# A nanobody against small, acid-soluble spore protein N

The target is small, acid-soluble spore protein N from Fictibacillus, or possibly one domain of it. The nanobody's site spans two helical stretches and the loop that follows the first, a surface that mixes glutamates, glutamines and serines with hydrophobic side chains.

Target sequence: MPYHKDKQQAFQAAQQGYEQAIQSSSMLEAGGEEYGSRLKSFNQQKEEALMQIENAMETASEHQRVELDKLKAELLAIESQHPQM

Starting nanobody sequence: QVQLVESGGALVQPGGSLRLSCAASGFTSTPILLRWYRQAPGKEREWVAGMTYRFGTKSYEDSVKGRFTISRDDARNTVYLQMNSLKPEDTAVYYCNVISPGNYWGQGTQVTVSS

Computed backbone of the complex, before any changes:
């Protein structure tokens, strides 16, 4: 079957997961009353985004792989900005 | 040598509009996240709006949705916050923030909404 719909869906899911995780980091305020629960939510969204990136890597073209590597690097950079308790 | 300089803060009447600017210079890496925060006297700093650089997806704190818009002009290295239908509770110092990957803040610009 020459159809590759799940390949396109996997790449789009990785992009959407990246966006969701990156944006969720904005509500993290060290010392805030809800920091712990917001950190847990961010870590969950980040882990989901990383899994979606790895899934997309399985069928990614060379150009898509470069883009996915950048998304992964940016997620890890955002994670490093926030204390894990 | 990275610098973020906010401007555009002013005194306005309720229902008025303002556009804040954040001029960026000295960055050597592509930004990841562009954000606006605000802090009223005696309160914690709170997130207001954000935009991912790569895909340009915008997000807003619930109390400003539909009234505030984040945007950018890459040619001028400037991030904007358009504020419409201003309310007294929007009174605060507004801060620009950029992640790239370091975490950089501007000095703030005062917005006062009063009769």
């Amino acid at each position: 079957m020459p159809y590759h719909k799940d390949k396109q869906q996997a790449f789009q899911a990785a992009q959407q997961g990246y966006e969701q995780a990156i944006q969720s980091s904005s509500m993290l305020e060290a010392g805030g009353e809800e920091y712990g629960s917001r950190l847990k939510s961010f870590n969950q969204q980040k882990e989901e985004a990383l899994m979606q990136i790895e899934n997309a890597m399985e069928t990614a073209s060379e150009h898509q792989r470069v883009e996915l590597d950048k998304l992964k690097a940016e997620l890890l950079a955002i994670e490093s900005q926030h204390p894990q308790m | 040598q990275v610098q973020l300089v906010e401007s555009g803060g002013a005194l306005v009447q309720p229902g008025g509009s303002l556009r804040l600017s954040c001029a960026a210079s000295g960055f050597t890496s592509t930004p990841i996240l562009l954000r606006w925060y605000r802090q009223a006297p005696g309160k914690e700093r709170e997130w207001v709006a954000g935009m991912t650089y790569r895909f340009g997806t915008k997000s807003y704190e619930d109390s400003v949705k539909g009234r505030f818009t984040i945007s950018r002009d890459d040619a001028r290295n400037t991030v904007y916050l358009q504020m419409n239908s201003l309310k007294p509770e929007d009174t605060a110092v507004y801060y620009c923030n950029v992640i790239s990957p370091g975490n950089y803040w501007g000095q703030g610009t005062q917005v006062t909404v009063s009769s």

All structures and binding effects described here are computed, and none has been measured. Each round makes one mutation in the parent, meaning the best design up to that point.

## CDR2 and the helical face

Round 1 changes Thr57 to Phe in CDR2, and the variant is far less likely to bind, by the model. The threonine hydrogen-bonds to target Glu19 and, through its backbone, to target Gln23. With phenylalanine, the nanobody cannot be placed reliably. A bulky ring with no hydroxyl probably suits this polar spot poorly, and Thr57 stays.

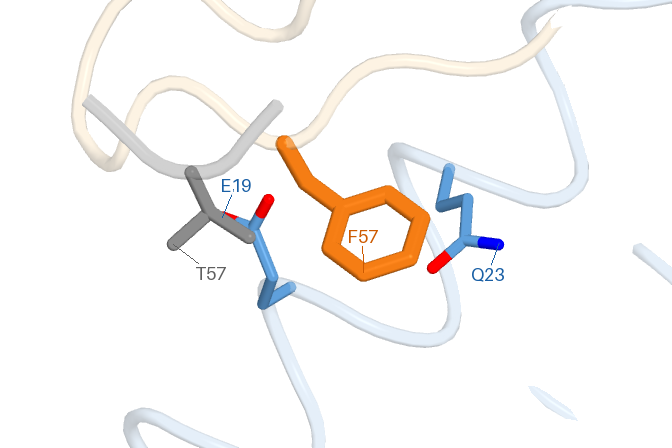
Thr57 to Phe, with the old side chain in gray, the new one in orange, and target Glu19 and Gln23 in blue. Each close-up shows one of several predicted models, with close polar atoms joined by dashes; the text goes by what most predictions agree on, which may be fewer bonds.

Round 2, Phe55 to Tyr in the same loop, is predicted to strengthen binding. Both rings rest against target Gln15, Tyr18, Glu19 and Leu71, but tyrosine adds hydrogen bonds to target Gln15 and Glu67. The likely benefit is a polar link to both helical stretches at no cost in packing, though some CDR1 contacts also shift. This variant becomes the parent.

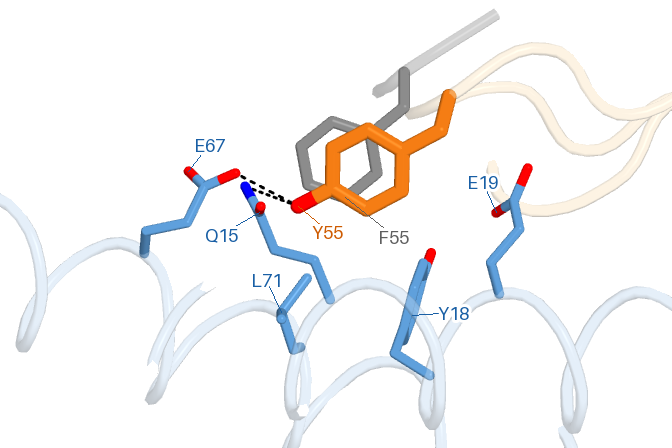
Phe55 to Tyr among target Gln15, Tyr18, Glu19, Glu67 and Leu71.

In round 3, Thr57 to Ser is expected to leave affinity about the same. Serine retains a hydroxyl and hydrogen-bonds to target Glu19 and Gln23, while giving up packing against the latter. Set beside phenylalanine, this suggests that a small polar side chain matters more than threonine's methyl group. The parent keeps Thr57.

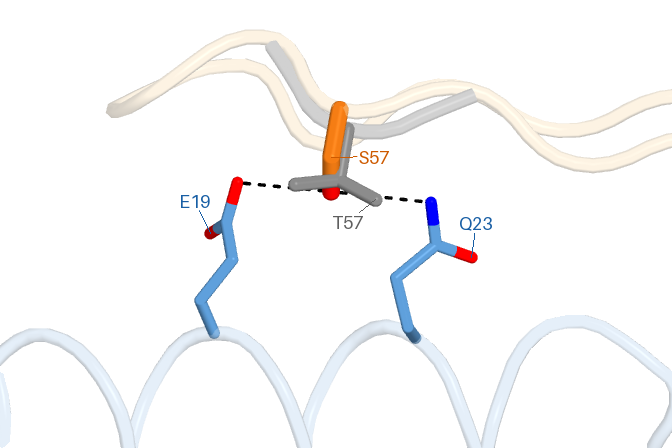
Thr57 to Ser beside target Glu19 and Gln23.

Round 4 takes Tyr55 to Ile, which is expected to reduce affinity sharply. No dependable model of the complex emerges. Isoleucine is hydrophobic, but it cannot hydrogen-bond to target Gln15 and Glu67, and its branched shape presumably fails to cover the surface that a flat ring does. Tyr55 remains.

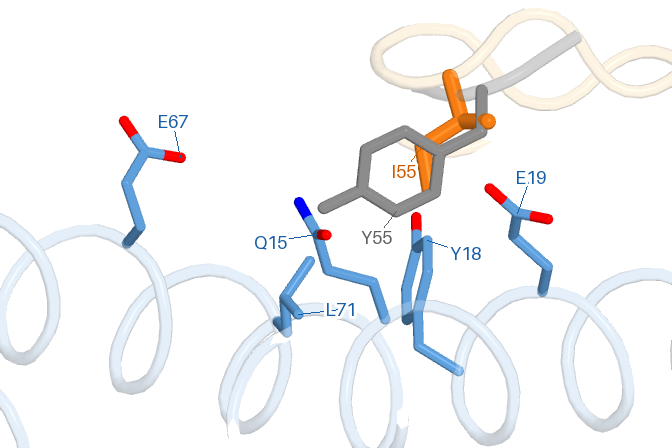
Tyr55 to Ile with target Gln15, Tyr18, Glu19, Glu67 and Leu71.

With Thr52 to Arg, also in CDR2, round 5 gives what is expected to be a much weaker binder. Threonine hydrogen-bonds to target Glu19 and lies against target Glu19, Ile22 and Gln23, whereas the variant has no convincing bound arrangement. Arginine might seem a natural partner for glutamate, but there is probably too little room for it. The mutation is dropped.

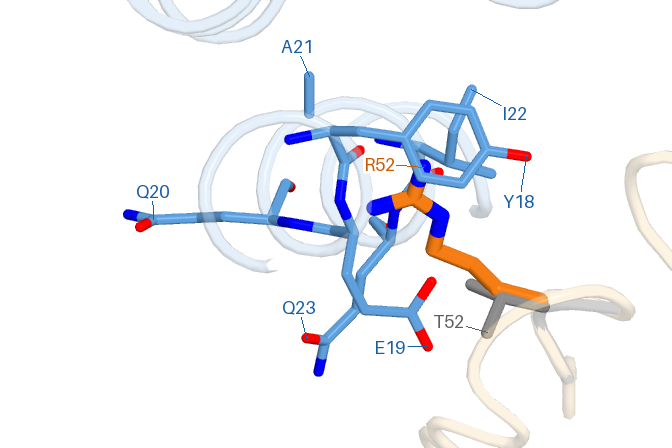
Thr52 to Arg, laid onto the parent's pose, near target Tyr18, Glu19, Ile22 and Gln23.

## CDR1, CDR3 and the approach to the target loop

Round 6 changes Leu33 to Asn in CDR1 and is expected to enhance affinity. Leucine simply rests on target Ser26, while asparagine hydrogen-bonds to it and packs against target Ile22. Nearby, binder Arg35 trades bonds to the target backbone for bonds to target Ser25 and Ser26. Binder Glu44 gains contact with target Gly31, and binder Trp47 loses its bond to target Ser26.

A small amide seems to match this serine-bearing surface better than a hydrocarbon, although the rearranged neighbors may contribute. Asn33 joins Tyr55 in the new parent.

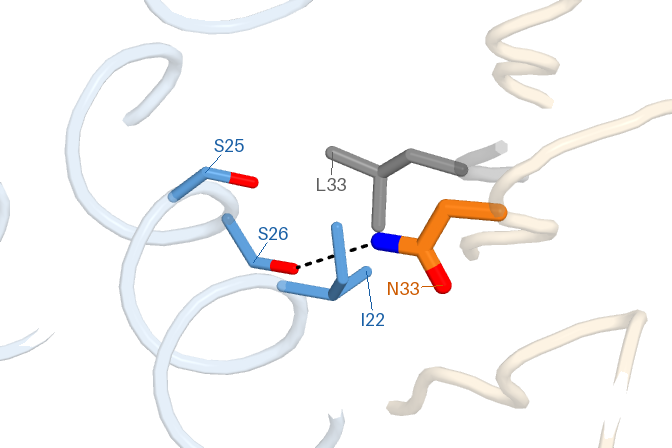
Leu33 to Asn facing target Ile22, Ser25 and Ser26.

After Asn103 to Gly in CDR3, the round 7 variant is about as likely to bind as the parent, by the model. A hydrogen bond to target Glu29 disappears, and glycine only grazes target Gln81. That bond apparently contributes little, perhaps because water can replace it. The parent is retained.

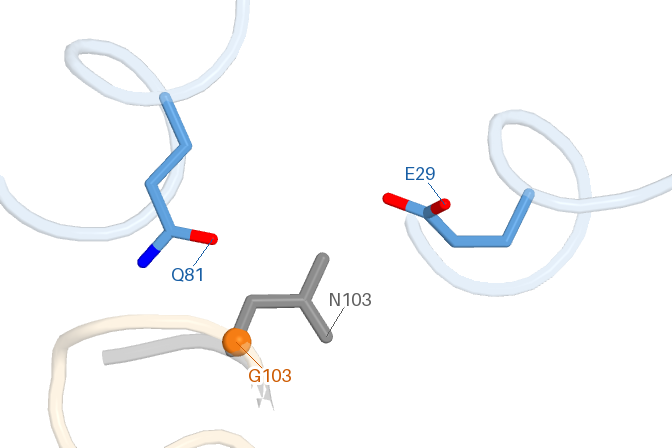
Asn103 to Gly with target Glu29 and Gln81.

## Across the two helical stretches

Round 8, Thr52 to Tyr, is predicted to weaken binding greatly. In place of threonine's bond to target Glu19 and its fit against target Ile22, the prediction offers no trustworthy complex. Tyrosine also has a hydroxyl, but carries it much farther from the backbone. As with arginine, excess size is the plausible cause, and Thr52 stays.

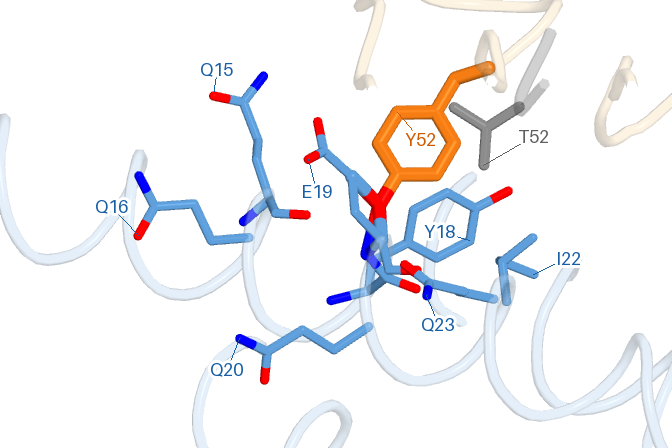
Thr52 to Tyr amid target residues including Tyr18, Glu19, Ile22 and Gln23.

In round 9, Tyr55 to His makes the nanobody much less likely to bind, by the model. Histidine still meets target Gln15, Tyr18 and Glu19, keeps a hydrogen bond to target Glu67 and adds one to Glu19. However, it no longer packs against target Leu71 or Glu67, and binder Glu44 loses its contacts with the target loop. Hydrogen bonding seems unable to make up for a smaller, more polar ring, and tyrosine is kept.

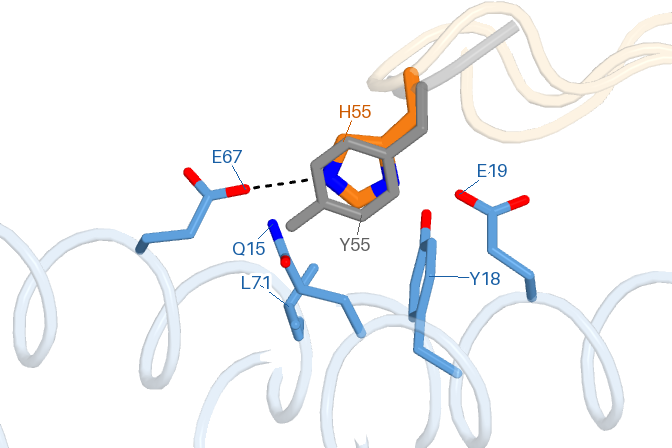
Tyr55 to His among target Gln15, Tyr18, Glu19, Glu67 and Leu71.

Round 10 changes Ile32 to Asn in CDR1 and is expected to reduce affinity substantially. Isoleucine spans the helical stretches, touching target Ile22 and Glu74. Asparagine makes only glancing contact with these and with target Tyr18 and Ile78. The amide that suits neighboring position 33 probably removes useful hydrophobic packing here, and it is not carried forward.

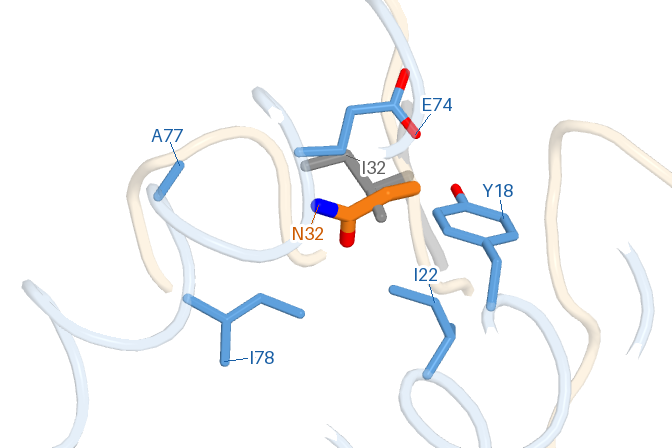
Ile32 to Asn near target Tyr18, Ile22, Glu74, Ala77 and Ile78.

## CDR3 and target Gln81

Pro101 to Gln, in round 11, is predicted to leave binding essentially unchanged. This CDR3 proline makes a backbone hydrogen bond to target Gln81, which the new glutamine merely brushes. Neither that bond nor proline's rigidity appears essential. The parent keeps Pro101.

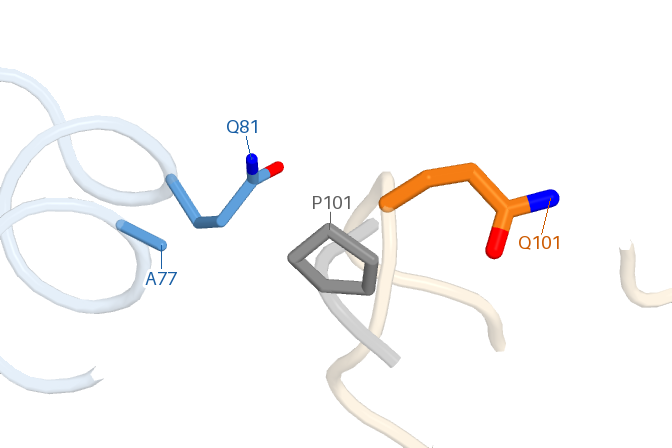
Pro101 to Gln beside target Ala77 and Gln81.

Round 12 takes the adjacent Gly102 to Asp, with no appreciable effect on expected affinity. Both residues scarcely reach target Gln81, so the added carboxylate seems to find neither a partner nor an obstacle. Glycine stays.

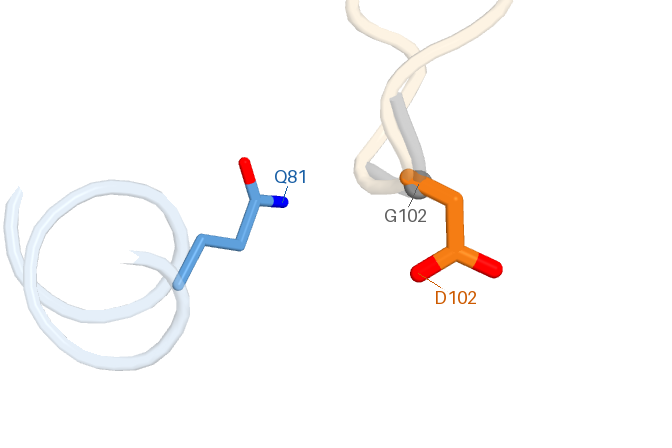
Gly102 to Asp near target Gln81.

Round 13, Asn103 to Arg, is expected to give neither a stronger nor a weaker binder. The hydrogen bond to target Glu29 becomes a salt bridge, and arginine also bonds to the backbone of target Gln81 and lies against target Gln81 and His82. Binder Ile32 meanwhile loses touch with target Ile22. Since glycine does equally well, position 103 probably contributes little, however rich its contacts look. The parent is unchanged.

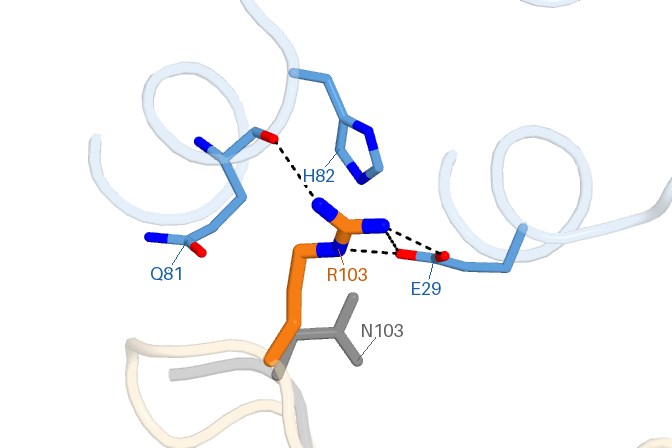
Asn103 to Arg with target Glu29, Gln81 and His82.

## The target serines and the CDR3 edge

In round 14, Arg35 to Tyr in CDR1 is predicted to weaken binding markedly. Arginine hydrogen-bonds to target Ser25 and Ser26. Tyrosine keeps the Ser25 bond but only rests against Ser26. Binder Asn33 also loses its bond to that serine, and binder Glu44 loses contact with target Gly31 and Gly32. The flexible, donor-rich arginine appears to support a polar network that a rigid ring disturbs, and it is retained.

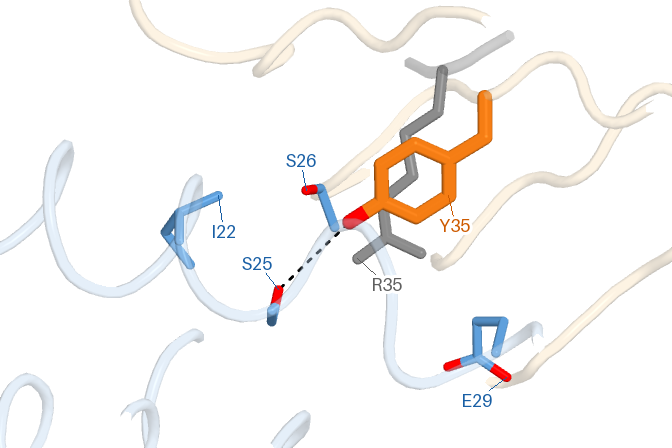
Arg35 to Tyr facing target Ile22, Ser25, Ser26 and Glu29.

Round 15 changes Gly102 to His, leaving the nanobody about as likely to bind, by the model. Like glycine and aspartate, histidine only skims target Gln81, which suggests that this position lies at the margin of the interface. The mutation is not adopted.

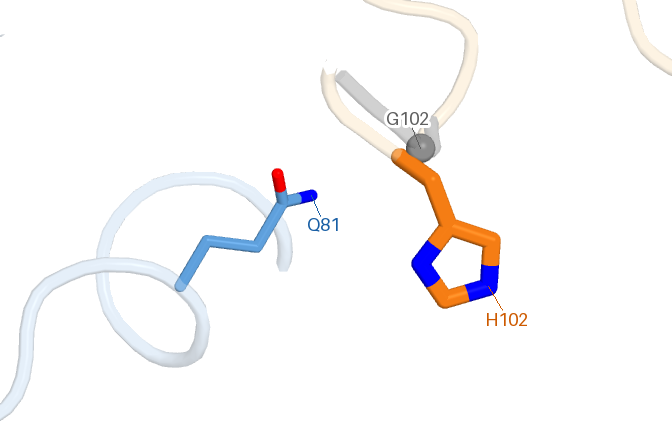
Gly102 to His near target Gln81.

## CDR2 around target Leu71

Arg54 to Gln, in round 16, is expected to leave affinity much as it is. This CDR2 arginine touches target Leu71 and forms a salt bridge with target Glu74, but also sits against the positively charged target Lys70. Glutamine hydrogen-bonds to that lysine and packs against target Tyr18 and Leu71. Relief of repulsion and the new bond may offset the lost salt bridge. Arg54 remains.

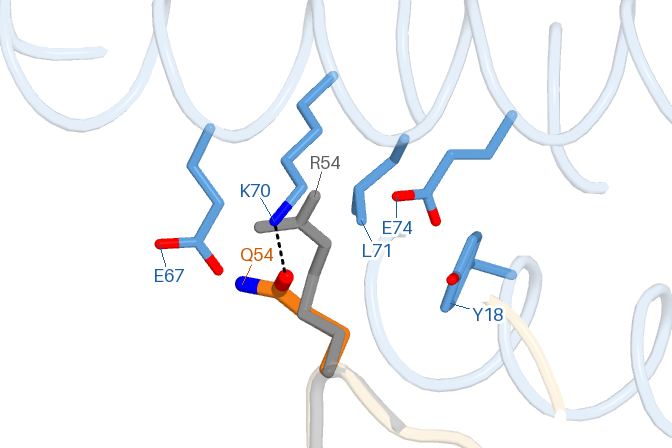
Arg54 to Gln with target Tyr18, Glu67, Lys70, Leu71 and Glu74.

Round 17 takes Tyr55 to Arg, and the result is expected to be a far weaker binder. Tyrosine's broad packing and its bond to target Glu67 give way to a complex too uncertain to interpret. Despite the nearby target glutamates, positive charge seems no substitute for a six-membered aromatic ring. The parent stands.

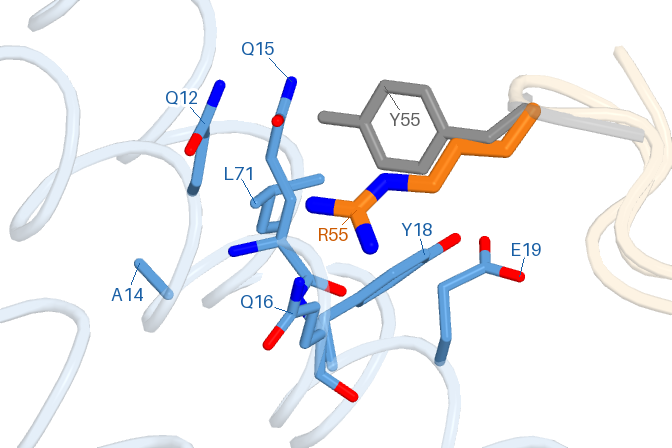
Tyr55 to Arg, laid onto the parent's pose, near target Gln15, Tyr18, Glu19 and Leu71.

## The whole interface

The best design carries Phe55 to Tyr and Leu33 to Asn. It is expected to be a much stronger binder than the starting nanobody, and its interface is predicted with confidence.

Final nanobody sequence: QVQLVESGGALVQPGGSLRLSCAASGFTSTPINLRWYRQAPGKEREWVAGMTYRYGTKSYEDSVKGRFTISRDDARNTVYLQMNSLKPEDTAVYYCNVISPGNYWGQGTQVTVSS

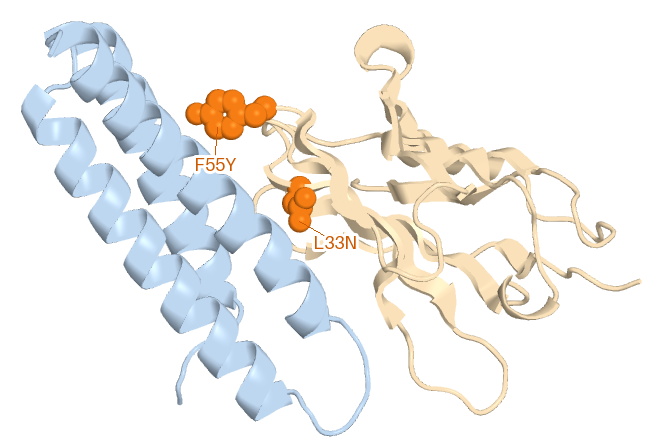
The final complex, with the target in pale blue, the binder in pale orange, and the changed side chains, Asn33 and Tyr55, as orange spheres.

On the helical face, the predictions favor a six-membered aromatic ring at binder position 55, preferably tyrosine, which reaches target Leu71 and hydrogen-bonds to target Glu67. They also favor small hydroxyl-bearing residues at binder positions 52 and 57, facing target Glu19, and a hydrophobic residue such as isoleucine at position 32. Opposite target Ser25 and Ser26, they prefer the hydrogen bonding of binder Asn33 and Arg35. Framework residues meet the target loop, but their importance is untested.

Binder positions 54 and 101 to 103 accept the mutations tried without predicted gain. The predictions argue against bulk at 52 or 57, isoleucine, histidine or arginine at 55, asparagine at 32 and tyrosine at 35. Although the site is rich in glutamate, they favor close fit and well-placed hydrogen bonds over added positive charge.